Editing a minibinder against a rhodanese domain-containing protein from Tigriopus californicus

Target sequence: MADYTYQDLHEAVVSGDAVVIDIRNKKELEETGQIPNSHCIPISCLEKAFKMDQDTFLQEYGFDKPAKETSRKLVVSDFKGQRVPEAVDLLKKSGYEDVRPYKGGFEDWKQHNGPIEQYR

Starting binder, 65 residues: QTYKLVAEVENEKGITLILYWVERRGKYYPWLVYKKDGDQYYRNLGLVDSEEEALEVYKKAVEEQ

This is the structural model for those sequences.
């Protein structure tokens, strides 16, 4: 699977075609903002999060746990992509075969003047 | 194309609605653009069925700013 470039992710974000997991800590998102509509699940929580049933996941994270076979792309993002390979491995072990890394991360997004949402 | 720009309107406070039509979803996708402390931010307002609904969610979002 090819990694997502900025253009790939921007297209998917604007069209609503991606579920983006930001694996940074909440404090990092508070400091930088976030890729619009991305969801914060820190790398330290990721394995536990994806072992939860759908109702518990929704209650904990506020969005639907991604289906393992979905038309929307599951994308993993970090600040510089350093933690992304670990996150991809964890999600594949959880049954998500088509996980797309955004290895450029939030740094690349900002360098391309990507839209930024305030973290709430 | 996965999306098409339908409208871009700015109010007197400098807060902008960017409205996309998303062909695959058959829906409109309004975005709020505003500045805070010198930085520009974007907020997605959720998919809606009409331009009228897009304008309603935009006006409400502006009041919440």
């Amino acid at each position: 699977m090819a990694d997502y470039t900025y253009q790939d992710l921007h297209e998917a974000v604007v069209s609503g075609d991606a579920v983006v997991i930001d694996i940074r800590n909440k404090k990092e998102l508070e400091e930088t903002g976030q890729i619009p509509n991305s969801h914060c699940i820190p790398i330290s929580c990721l394995e536990k999060a994806f072992k939860m049933d759908q109702d518990t996941f929704l209650q904990e994270y506020g969005f639907d746990k991604p289906a393992k076979e979905t038309s929307r792309k599951l994308v993993v993002s970090d600040f510089k992509g350093q933690r992304v390979p670990e996150a991809v491995d964890l999600l594949k072990k959880s049954g998500y075969e088509d996980v797309r890394p955004y290895k450029g991360g939030f740094e690349d997004w900002k360098q391309h003047n990507g839209p930024i949402e305030q973290y709430r | 194309q996965t999306y098409k720009l339908v409208a871009e309107v700015e109010n007197e406070k400098g807060i902008t609605l960017i409205l996309y039509w998303v062909e695959r979803r058959g829906k409109y996708y309004p975005w709020l653009v505003y500045k805070k402390d010198g930085d520009q931010y974007y907020r997605n307002l959720g998919l809606v069925d009409s331009e009228e609904e897009a304008l309603e969610v935009y006006k409400k979002a502006v009041e919440e700013q």

The site on the target comprises a helix bearing His10, Glu11, Val13, Val14 and Ser15, the adjoining loop residues Gly16 and Asp17, and further loops bearing Pro36, Asn37, Arg72 and Pro115 to Gln118. All structures and binding changes here are computed, not measured. Each mutant is compared with the template, meaning the best design so far.

1. The edit p.Arg25Ser shortens a loop arginine that hydrogen-bonds to the target's Gly16 backbone, forms a salt bridge with Asp17 and lies near Arg72. Swapped into the template, it is not predicted to alter binding. Serine makes no stable contact, so losing the attraction to Asp17 may be offset by relieving repulsion from Arg72.

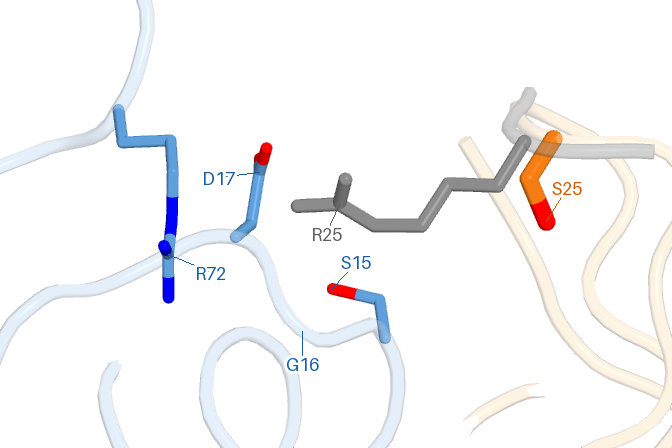
The edit p.Arg25Ser, with the old side chain gray, the new one orange, and target Ser15, Gly16, Asp17 and Arg72 blue. Dashes in these pictures mark polar contacts in a single prediction; the text goes by what most predictions agree on, which may be fewer bonds.

2. In p.Gln65Leu, the binder's last residue, which only grazes target Arg120, becomes hydrophobic. The mutant's predicted affinity seems the same as the template's. Leucine finds no lasting contact, and there was probably little to lose.

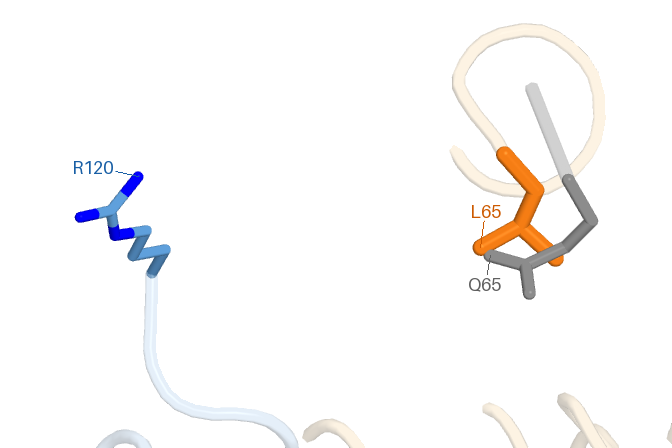
The edit p.Gln65Leu near target Arg120.

3. The edit p.Asn44Asp puts a negative charge on strand 4, where asparagine rests against target Asn37. The expected effect on affinity is severely detrimental. No reliable bound arrangement emerges, so the cause is uncertain, though repulsion from target Glu117 is one possibility.

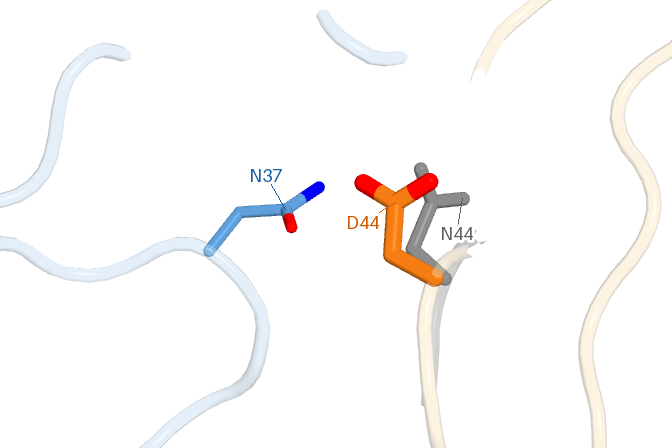
The edit p.Asn44Asp overlaid on the template's pose, with target Asn37.

4. The edit p.Thr2Ser removes a methyl group from a loop residue that hydrogen-bonds to target Glu11. All told, the mutant is predicted to bind more strongly, and it becomes the template. Serine keeps that bond and adds a backbone hydrogen bond to Glu11, perhaps because an unbranched residue lets the chain settle closer.

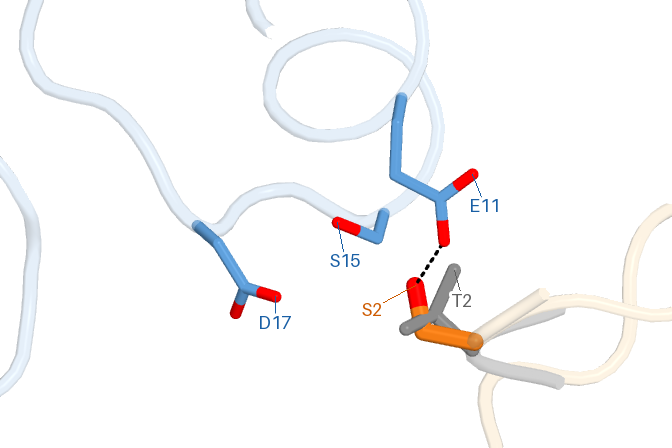
The edit p.Thr2Ser with target Glu11, Ser15 and Asp17.

5. In p.Tyr42Arg, arginine replaces a strand 4 tyrosine that lies against target Pro115 and pairs backbone to backbone with Ile116. Predicted affinity is greatly compromised. The complex cannot be modelled with confidence. Aromatic rings stack well on proline, and that packing may support the backbone pairing.

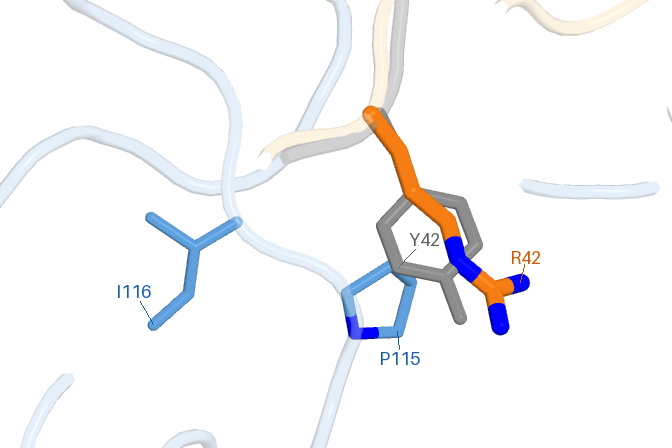
The edit p.Tyr42Arg with target Pro115 and Ile116.

6. The edit p.Tyr3Met substitutes a flexible chain for a strand 1 ring that covers target Glu11 and Val14. Placed in the template, it impairs modelled binding. Methionine touches Val14 and Ser15, but binder Ser2 loses its bonds to Glu11 and binder Tyr20 leaves Val14. New contacts from binder Trp31 and Asn44 apparently do not compensate.

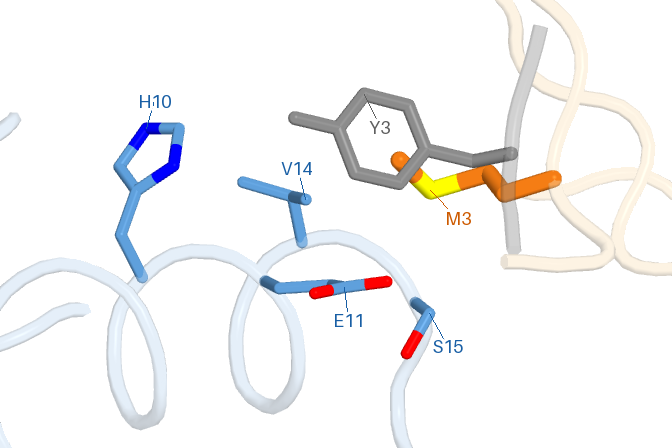
The edit p.Tyr3Met with target His10, Glu11, Val14 and Ser15.

7. The edit p.Tyr41Lys replaces a strand 4 ring packed against target Ile116 and Gln118. Compared with the template's, the computed affinity appears far lower. No dependable placement is found, and a slender, charged chain is plausibly a poor substitute for tyrosine's broad face.

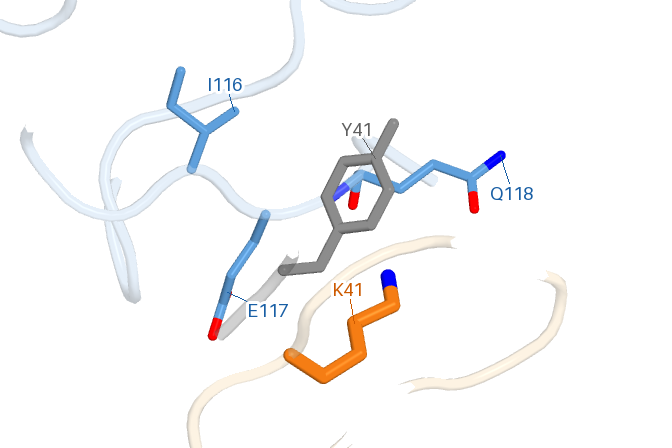
The edit p.Tyr41Lys beside target Ile116, Glu117 and Gln118.

8. On strand 3, p.Tyr34Trp enlarges a residue that both touches and hydrogen-bonds to target Gln118. The predicted effect on affinity is strongly detrimental. The bound geometry is uncertain, but the missing hydroxyl, the extra bulk or both could be responsible.

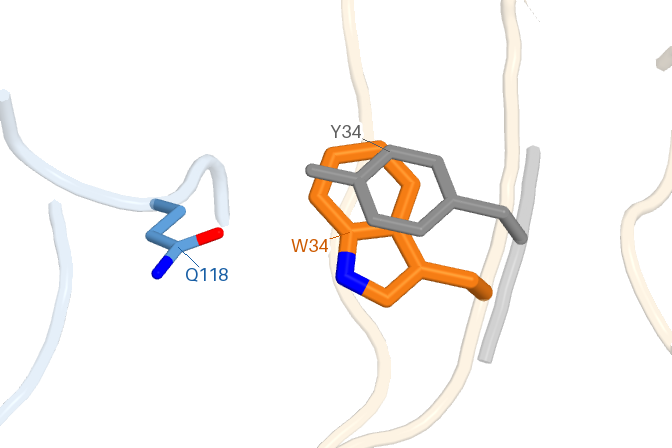
The edit p.Tyr34Trp beside target Gln118.

9. The edit p.Arg24Lys changes a loop residue that forms a salt bridge with target Asp17. Overall, the mutant is expected to bind no differently, and the template keeps arginine. Lysine makes the same bridge, suggesting that either positive group serves.

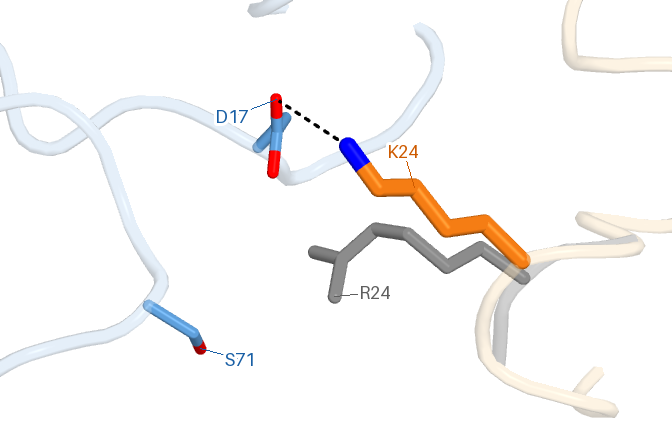
The edit p.Arg24Lys with target Asp17 and Ser71.

10. With p.Tyr41His, a smaller, more polar ring replaces the tyrosine lying on target Ile116 and Gln118. Modelled affinity is severely compromised, and no trustworthy complex results. Taken with the lysine mutant, this suggests that the patch needs more nonpolar ring surface than either substitute offers.

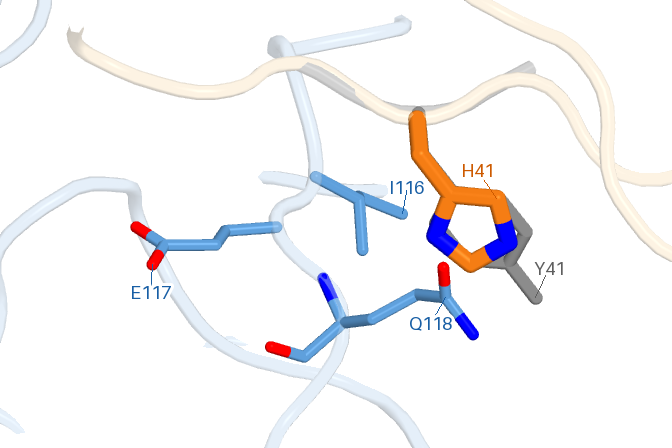
The edit p.Tyr41His overlaid on the template's pose, with target Ile116, Glu117 and Gln118.

11. The edit p.Tyr3Trp sets a larger ring where tyrosine meets target Glu11 and Val14. Introduced into the template, it sharply impairs predicted binding. Its contacts cannot be assigned reliably. Since methionine also falls short, the fit against the helix may depend on tyrosine's particular shape or its hydroxyl.

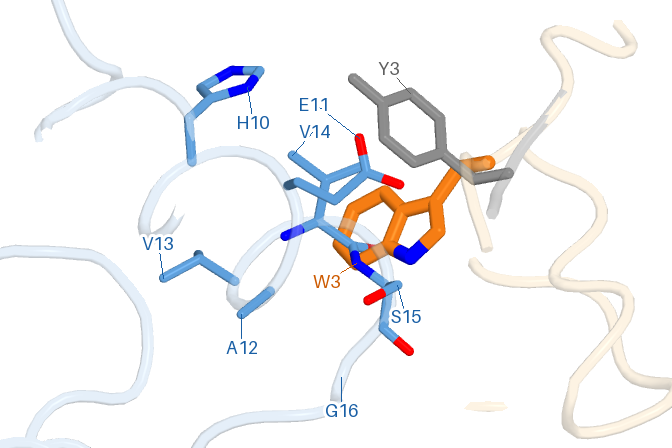
The edit p.Tyr3Trp overlaid on the template's pose, with target His10 through Gly16.

12. In p.Arg25Met, an uncharged chain replaces the arginine that now bonds to the backbone of target Ser15 and Gly16, pairs with Asp17 and sits near Arg72. Predicted affinity seems lower than the template's. Methionine only brushes Ser15, while binder Arg24 takes over the backbone bonds. Serine was tolerated, so the cost may come from a hydrophobic group in polar surroundings more than from lost charge.

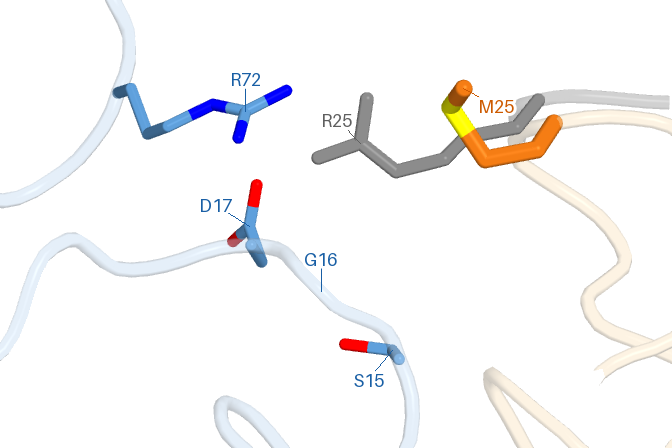
The edit p.Arg25Met with target Ser15, Gly16, Asp17 and Arg72.

13. The edit p.Asn44Arg puts a long, positive side chain in place of the asparagine touching target Asn37. The computed effect on affinity is beneficial, and this mutant becomes the template. Arginine lies along target Pro36 and Asn37, hydrogen-bonds to Asn37 and forms a salt bridge with Glu117. Elsewhere, binder Tyr3 gains a bond to target His10, while binder Arg25 loses its bridge to Asp17. Reach and charge may both help, consistent with the result for aspartate.

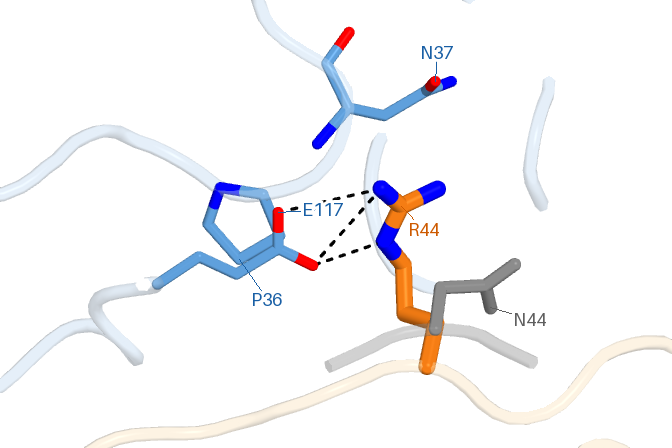
The edit p.Asn44Arg with target Pro36, Asn37 and Glu117.

14. The edit p.Tyr42Phe removes the hydroxyl from the residue that covers target Pro115 and bonds to the Ile116 backbone. On balance, the mutant is predicted to bind no differently, so tyrosine stays. Phenylalanine preserves both contacts, implying that the ring matters and the hydroxyl is dispensable.

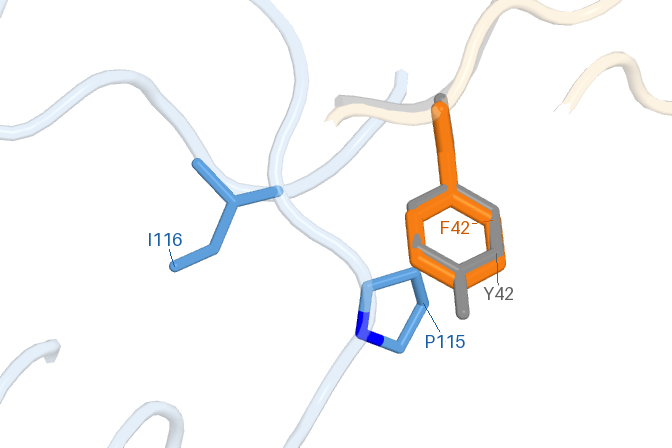
The edit p.Tyr42Phe with target Pro115 and Ile116.

15. The edit p.Arg25Lys exchanges an arginine that has no persistent target contact in the current template. Expected affinity is unaltered, and the edit is not kept. Lysine reaches target Asp17 and the backbone of Ser15 and Gly16. Meanwhile, binder Arg44 trades its contacts with target Pro36 and Glu117 for a bond to the Val13 backbone, so gains and losses may cancel.

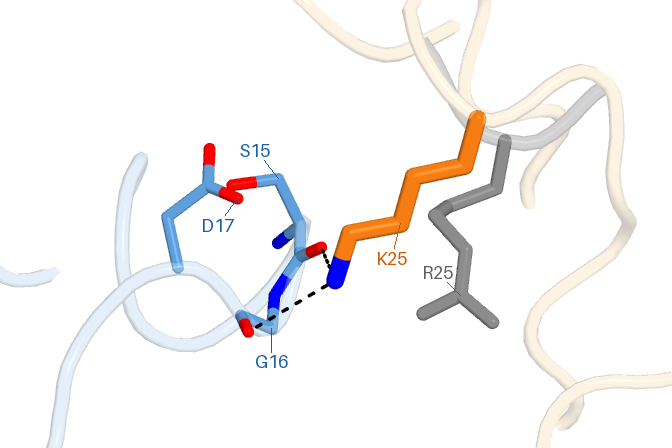
The edit p.Arg25Lys with target Ser15, Gly16 and Asp17.

16. On strand 3, p.Tyr29Ala removes a ring that leans on target Val14. Swapped into the template, the change boosts predicted binding and is kept. Alanine scarcely reaches Val14, but binder Arg25 regains its bridge to target Asp17, and binder Arg44 gives up packing against Pro36 and Asn37 while bonding to the Val13 backbone. Removing bulk may let these neighbours settle around the end of the helix.

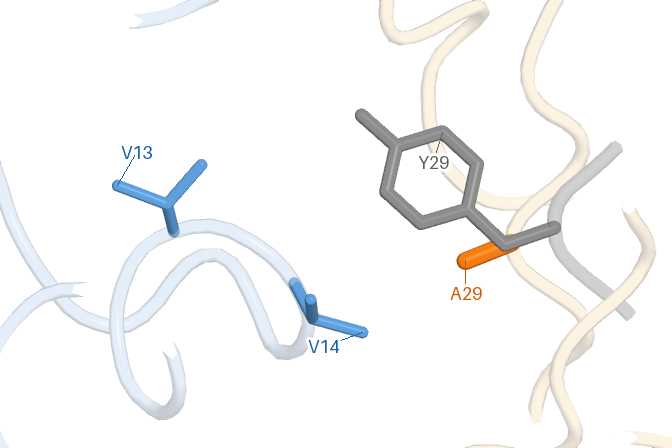
The edit p.Tyr29Ala with target Val13 and Val14.

The best design overall is p.Thr2Ser/p.Tyr29Ala/p.Asn44Arg. It is predicted to bind far better than the starting binder, with a confidently modelled interface.

Final sequence: QSYKLVAEVENEKGITLILYWVERRGKYAPWLVYKKDGDQYYRRLGLVDSEEEALEVYKKAVEEQ

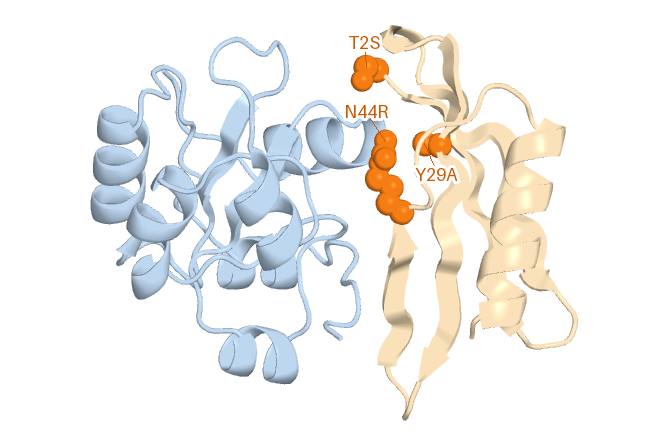
The final complex, with the target pale blue, the binder pale orange and the side chains of p.Thr2Ser/p.Tyr29Ala/p.Asn44Arg as orange spheres.

The predictions favor a binder that holds two patches with closely fitted aromatic residues. At the target helix, binder Tyr3, Tyr20 and Trp31 gather around Val14, binder Val22 meets Ser15, and a small serine at position 2 bonds to Glu11. Along the target's Pro115 to Gln118 loop, they favor tyrosine at binder positions 34 and 41, and tyrosine or phenylalanine at 42, where the two backbones pair.

Around these anchors, the predictions favor arginine or lysine at binder position 24 facing target Asp17, a polar residue at 25, a small one at 29 and arginine at 44. That arginine ends up bonded to the backbone of target Val13 and Val14, so its value probably does not rest on the Glu117 salt bridge alone. The changes to avoid are a negative charge at 44, methionine at 3 or 25, tryptophan at 3 or 34, lysine or histidine at 41, and arginine at 42.